The target is a bacterial holo-[acyl-carrier-protein] synthase.

Target sequence: MKITGLGTDIVEVERIAEFAKNSAALERVFSKTELEYCLNKKNKYEHLAVRFAAKEAVYKALPFGGVALKDIEVSNLSDGSPQVTVNDKRAETFKINISLSHTKNYATAVALVTEYEDNK

Starting minibinder: EKLTKKEKEAIRRAFTYLFDERGEEPLRFVFKVFDNGSKDKKKAIKDFVRKNFPEEYKRYGKIFFPN

Predicted structure:
């Protein structure tokens, strides 16, 4: 397994709460599915902030640019663990793992982009 | 490609009222124009925002206006 990129980001939860005051701005970054999940949570801005940090971390870790943040979609598996999908064909050959953490005031994410090495 | 008077007005309203309900429809319009625009139109929008709303462009330019 070969590491292709590593990215990290930290986000203020208050920045996301401010951002959410304009629905056009919010929808620019988050998919409908992500908004439906997060906005039903008691601590919705913390949930949005970790996804924002995850999107930024993934963007930094990818070996190519030009991916809209909306196309870096964060979801949860049945056990609650986070998963990311990048809606771009160039991402199909990579495995992307994320790890998330937050407090009331800050959210952070780490993204690891890997691919398998043949012949080694 | 130049920005029309309507497009410039929408940008001004969107960023004057950023994070206020009054800015939602203008910002949505700006995004529609950007997404459907030529490379020259996209650049014109980014240049206009950067010139007239430099702090907002610094914080949100990459987020709102990806290539």
């Amino acid at each position: 397994m070969k590491i292709t990129g590593l990215g990290t980001d930290i986000v203020e939860v208050e920045r996301i709460a401010e951002f959410a005051k304009n629905s056009a701005a919010l929808e620019r970054v988050f998919s409908k599915t992500e908004l439906e999940y997060c906005l039903n949570k008691k601590n919705k801005y913390e949930h949005l902030a970790v996804r924002f940090a995850a999107k930024e971390a993934v963007y930094k870790a990818l070996p190519f640019g030009g991916v809209a943040l909306k196309d870096i979609e964060v979801s949860n598996l049945s056990d609650g663990s986070p998963q990311v999908t990048v809606n771009d064909k160039r991402a199909e050959t990579f495995k992307i793992n994320i790890s998330l953490s937050h407090t009331k005031n800050y959210a952070t994410a780490v993204a690891l982009v890997t691919e398998y090495e043949d012949n080694k | 490609e130049k920005l029309t008077k309507k497009e410039k007005e929408a940008i001004r309203r969107a960023f004057t009222y950023l994070f206020d309900e009054r800015g939602e429809e203008p910002l949505r319009f700006v995004f529609k124009v950007f997404d459907n625009g030529s490379k020259d139109k996209k650049k014109a929008i980014k240049d206009f925002v950067r010139k007239n709303f430099p702090e907002e462009y610094k914080r949100y330019g990459k987020i709102f206006f990806p290539n």

Every structure and change in binding described here is a computational prediction, not a measurement.

Trial 1 makes the mutation F31E in the binder's second helix, and it scores far below the starting design. The original phenylalanine rests against target A24 and R28, whereas the glutamate variant cannot be placed reliably on the target. A nearby arginine might seem to invite an acid, but this spot probably needs a ring covering the alanine and the arginine's nonpolar stem. The starting design remains the incumbent, the best so far.

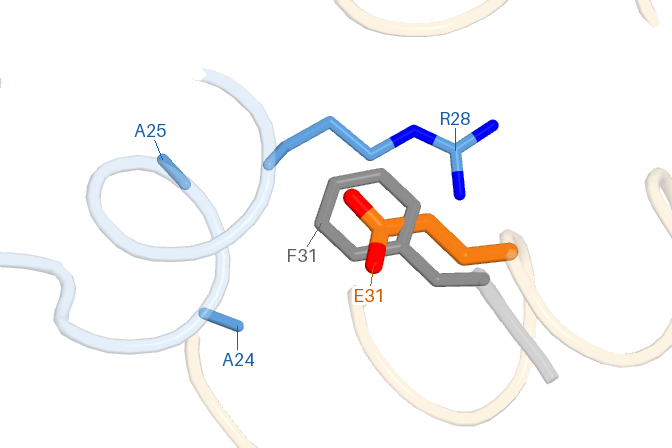
F31E beside target A24, A25 and R28, with the old side chain in gray, the new one in orange and target residues in blue. Dashes in these pictures mark polar contacts in a single prediction; the text counts only contacts that most of the models share.

Trial 2, F19Y in a binder loop, is predicted to improve binding. The phenylalanine lies against target E18 and F19, while the tyrosine keeps only the E18 contact. Elsewhere, binder R59 settles against target R15. A hydroxyl may suit the polar surroundings of E18, but no new hydrogen bond appears, and the contacts do not really explain the gain. This variant becomes the incumbent.

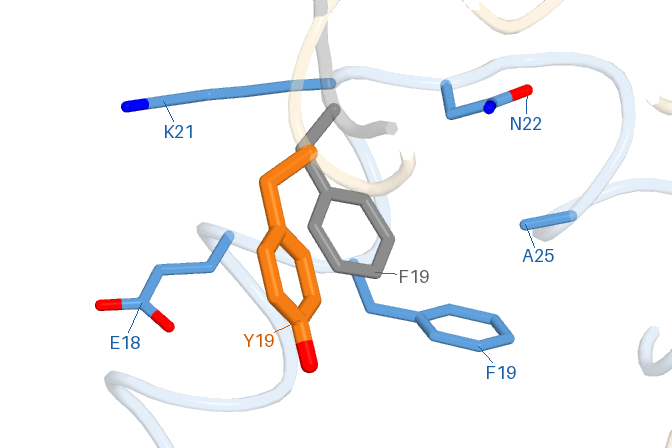
F19Y with target E18, F19, K21, N22 and A25.

Trial 3 puts K62I in the binder's fourth helix and comes out level in the prediction. The lysine forms a salt bridge with target E56 in the starting model, but in the incumbent it merely grazes target Y59. Isoleucine makes fuller contact with that ring, apparently to no net benefit, and is not kept.

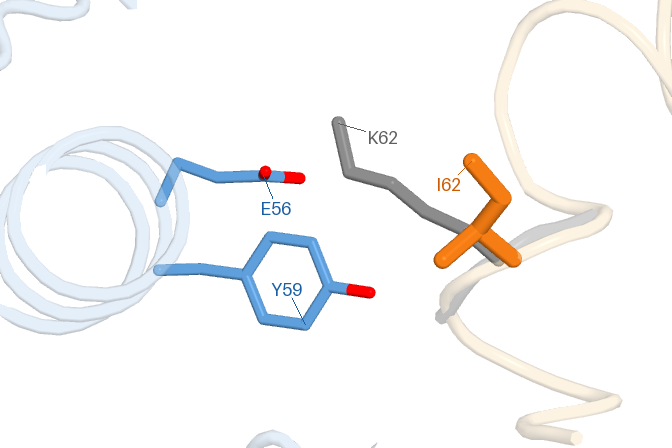
K62I near target E56 and Y59.

Trial 4 combines T16S+R28N+F64L, and predicted affinity is lower. Binder position 16, in the first helix, has no lasting target contact with either side chain. In the fourth helix, binder L64 preserves the phenylalanine's contacts with target F19, A25 and R28, including a backbone hydrogen bond to the last. Binder F31 also picks up target A24.

The conspicuous loss is at binder R28, in the second helix. The arginine hydrogen-bonds to target S23, leans on A24 and forms a salt bridge with E27, while the shorter, neutral asparagine only brushes A24. That makes R28N the likeliest cause, though this trial cannot separate the mutations. None is retained.

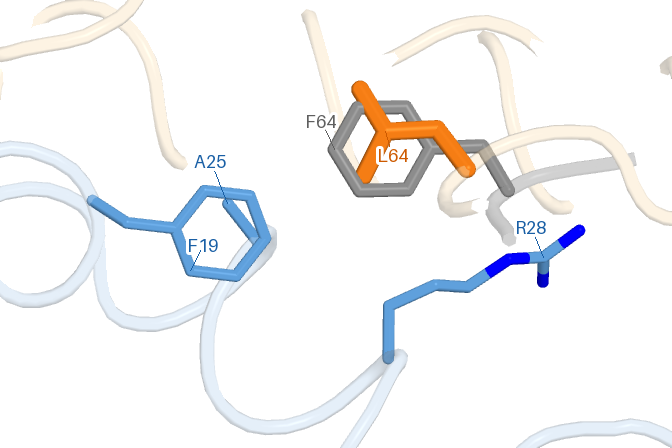
F64L against target F19, A25 and R28.

In trial 5, F31V scores below the incumbent. Valine still meets target R28, as the phenylalanine does, so the contacts alone do not account for the drop. Being hydrophobic seems insufficient here, perhaps because a short, branched side chain covers less of the arginine than a flat ring. The phenylalanine stays.

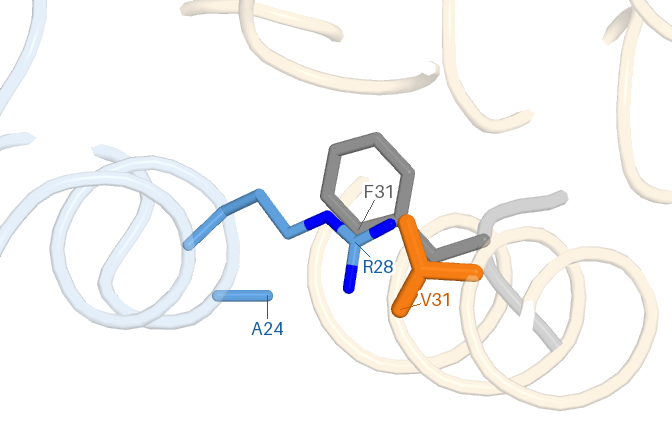
F31V with target A24 and R28.

Trial 6 introduces G23S near the start of the binder's second helix and is predicted to be very harmful. Glycine sits just within reach of target N22, and serine adds a hydrogen bond to it. However, binder E24 loses its packing against target S23, and binder R59 its packing against target R15. Even a small side chain may force a shift that costs more than the new bond returns, so glycine is retained.

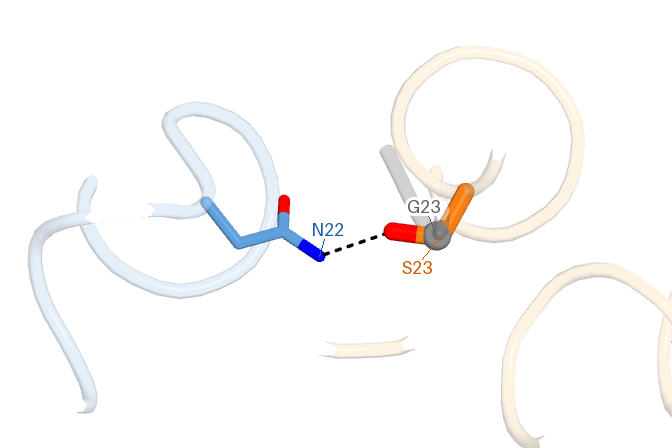
G23S next to target N22.

With P66F in the binder's C-terminal loop, trial 7 leaves predicted affinity about where it was. Proline contacts target A68, and phenylalanine reaches both A68 and R28. The position seems to have room for a ring without rewarding it, and the incumbent stands.

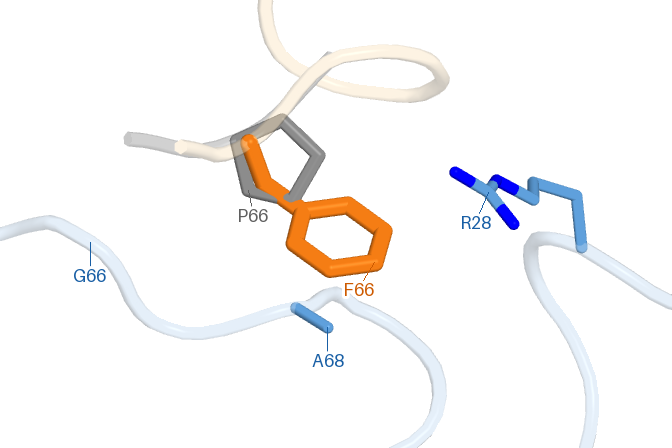
P66F among target R28, G66 and A68.

L27F, in trial 8, comes out far behind in the prediction. The leucine, on the binder's second helix, fits against target A24 and A25, and with phenylalanine the model finds no dependable binding arrangement. Alanines let a partner helix approach closely, so a larger, stiffer side chain probably crowds the fit. Leucine remains.

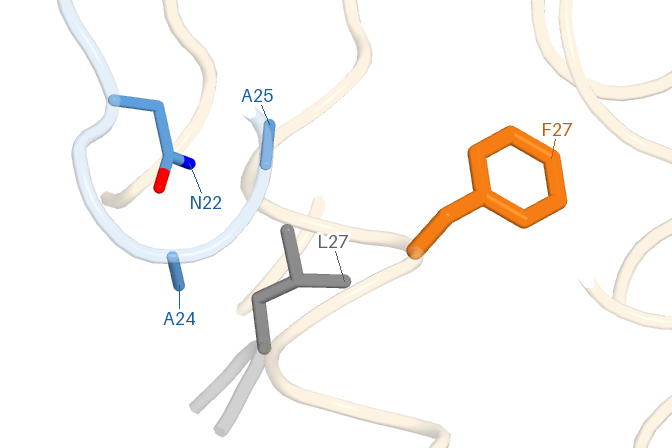
L27F overlaid on the incumbent's pose, with target N22, A24 and A25.

Trial 9 changes the binder by R28I, which is predicted to impair binding. Isoleucine preserves the contact with target A24 but can replace neither the arginine's hydrogen bond to target S23 nor its salt bridge with E27. This suggests that the charged tip matters, in keeping with the suspicion about R28N in trial 4. The mutation is dropped.

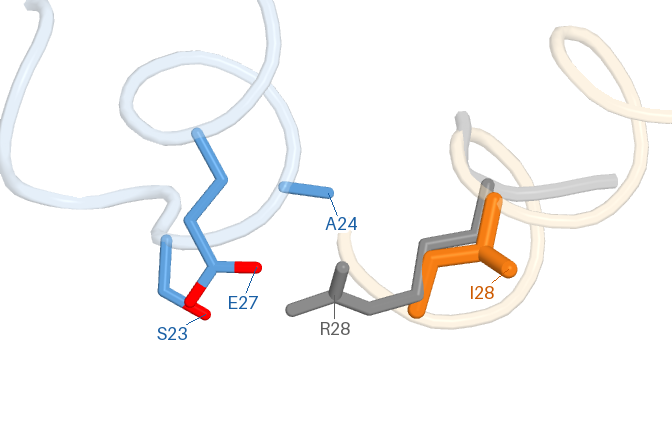
Binder R28I facing target S23, A24 and E27.

Trial 10 tries R28W at the same binder position, and predicted affinity is much lower. The arginine's links to target S23, A24 and E27 give way to a complex too uncertain to interpret. Tryptophan lacks the positive charge, and its bulk may be an added burden. The incumbent keeps its arginine.

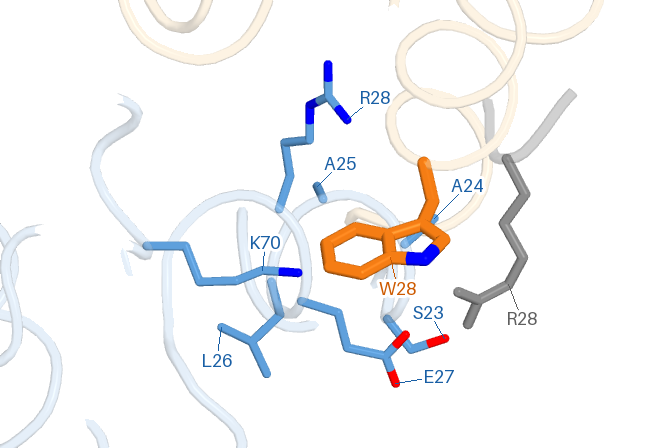
Binder R28W overlaid on the incumbent's pose, with target S23 through R28 and K70.

In trial 11, F31N is predicted to be harmful. Asparagine still touches target R28, and binder I63 gains contacts with target F19, R28 and V29. Those additions may reflect the interface settling around a smaller residue, and they do not make up for the change. As with glutamate and valine, the simplest reading is that the ring's broad surface is missed. The variant is set aside.

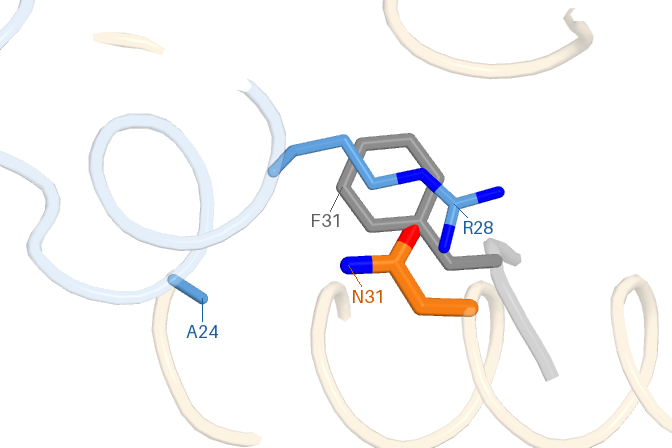
F31N beside target A24 and R28.

Trial 12, R59D in the binder's fourth helix, scores about the same as the incumbent. The arginine lies against target R15, bringing like charges together. Aspartate removes that repulsion but hardly reaches R15 and forms no salt bridge. The electrostatic relief and the lost packing may cancel, and the mutation is not adopted.

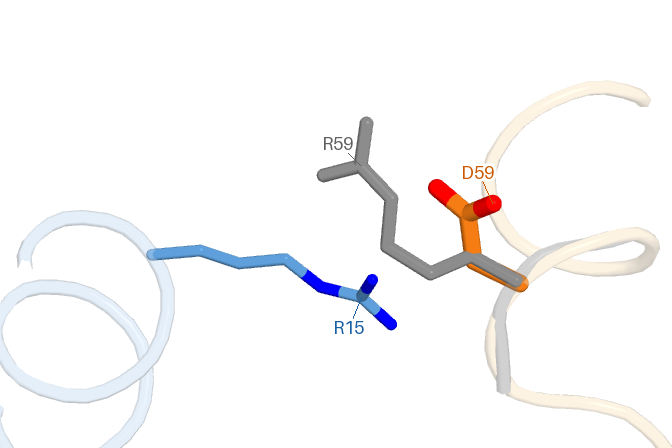
R59D opposite target R15.

Trial 13 makes E24A in the binder's second helix, and predicted affinity is higher. The glutamate presses against target N22 and S23, hydrogen-bonding to both the side chain and backbone of S23. Alanine only skims target N22, S23 and A24. Binder E21 now takes over the bonds to S23 and adds a backbone-to-backbone hydrogen bond with target K21. A smaller residue may let this end of the helix seat more comfortably. The variant, carrying F19Y+E24A, is the new incumbent.

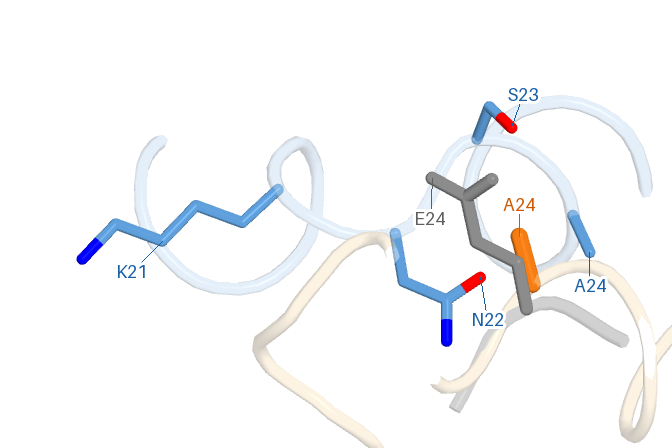
E24A with target K21, N22, S23 and A24.

Trial 14 brings together D20E+R59E+K62H and comes out ahead in the prediction. Binder position 20, in a loop, stays in marginal contact with target K21 and N22. Binder E59 replaces a like-charge pairing with a salt bridge to target R15, plausibly because glutamate reaches farther than the aspartate of trial 12. Where binder K62 has no persistent partner in the incumbent, histidine hydrogen-bonds to target E56 and rests against Y59. Binder Y19 also regains contact with target F19. The changes at 59 and 62 both make chemical sense, but neither is tested alone, so the credit belongs to the set. All three join the incumbent.

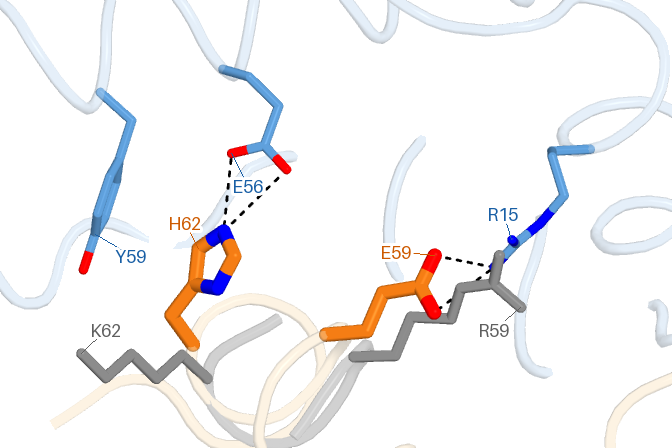
R59E and K62H with target R15, E56 and Y59.

The binder mutation A24L in trial 15 scores far below the incumbent. Leucine turns the alanine's light touch into firm contact with target S23 and A24, while binder E21 loses its hydrogen bonds to target K21 and S23. Together with trial 13, this suggests that a larger side chain here props the helix away from its preferred position. Alanine is kept.

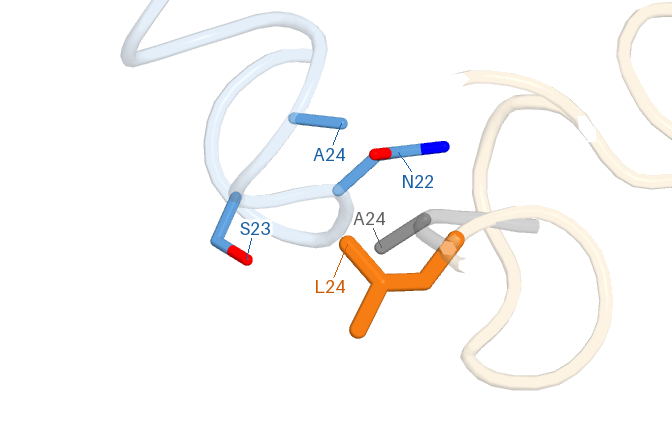
Binder A24L against target N22, S23 and A24.

Trial 16, E20H, is predicted to be harmless but no help. Glutamate and histidine alike sit at the fringe of target K21 and N22. This loop position apparently has little need of a negative charge, despite the neighboring lysine. The incumbent is unchanged.

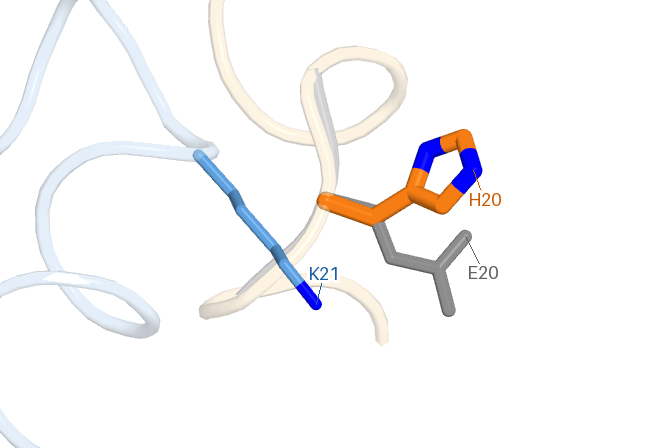
E20H near target K21.

Trial 17 places E21P at the start of the binder's second helix, with essentially no change in predicted affinity. The glutamate's hydrogen bonds to target K21 and S23 disappear, leaving proline in faint contact with K21. Proline is often comfortable at the beginning of a helix, which might offset the loss. Still, the result cautions against crediting those bonds for the effects at binder position 24, where fit may matter more. Glutamate stays.

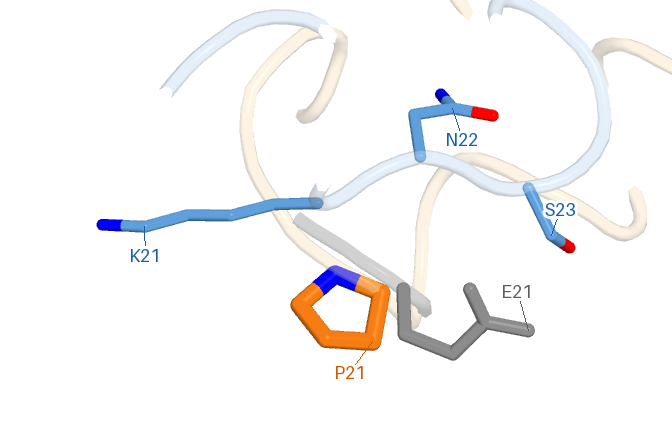
E21P with target K21, N22 and S23.

N52H, in trial 18, scores level with the incumbent. Neither side chain at this position in the binder's third helix keeps up any contact with the target, so a neutral result is unsurprising. It is not carried forward.

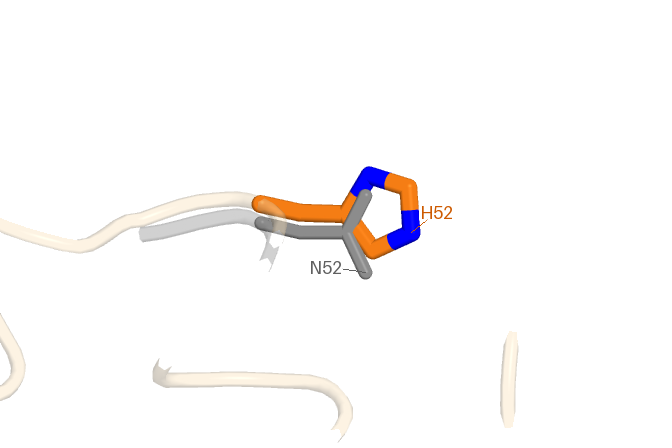
N52H, with no target residue close enough to be drawn.

Trial 19 applies Y17N+A24F+F31Y to the binder, and predicted affinity is much lower. Position 17, in the first helix, only grazes target N22 before and after. Binder Y31 retains the ring's contacts with target A24 and R28 and adds a hydrogen bond to the backbone of that alanine. Binder F24 presses onto target S23 and A24, and binder E21 again loses its bonds to target K21 and S23. The resemblance to trial 15 points to bulk at position 24, although the other two mutations cannot be cleared. None is kept.

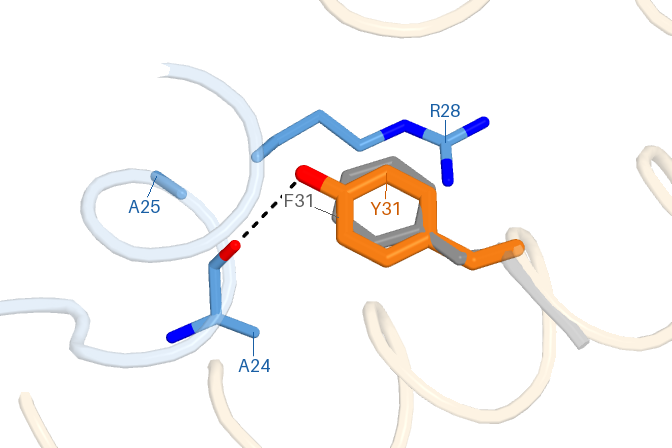
F31Y beside target A24, A25 and R28.

The best design overall is the one from trial 14, carrying F19Y+D20E+E24A+R59E+K62H. It scores far above the starting design, and its interface is predicted with confidence.

Final sequence: EKLTKKEKEAIRRAFTYLYEERGAEPLRFVFKVFDNGSKDKKKAIKDFVRKNFPEEYKEYGHIFFPN

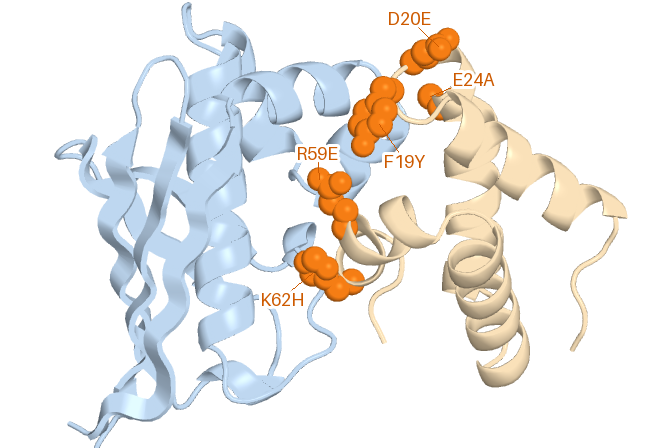
The whole final complex, with the target in pale blue, the binder in pale orange and side chains that differ from the start as orange spheres.

The predictions favor a binder that fits closely along the target from N22 to R28. On the binder's second helix, that means glycine at 23, a residue as small as alanine at 24, leucine at 27 against target A24 and A25, and phenylalanine at 31 over target A24 and R28. Binder position 28 does best with arginine, which reaches target S23 and E27. In the preceding loop, tyrosine at binder position 19 is preferred to phenylalanine beside target E18 and F19.

On the fourth helix, the predictions favor glutamate at 59 facing target R15 and histidine at 62 by target E56 and Y59, with the caveat that these arrive together alongside D20E. The modelled interface also includes binder Y60 and F64 against target F19, binder I63 against target F52 and L69, and a salt bridge from binder D35 to target R28, though none of these binder residues is varied alone. Binder positions 20, 21, 52 and 66 tolerate the replacements tried.

The changes to avoid, by these predictions, are added bulk at binder positions 23, 24 and 27, loss of the arginine at 28, and loss of the ring at 31. An extra hydrogen bond or hydrophobic contact is a poor reason to disturb that close fit.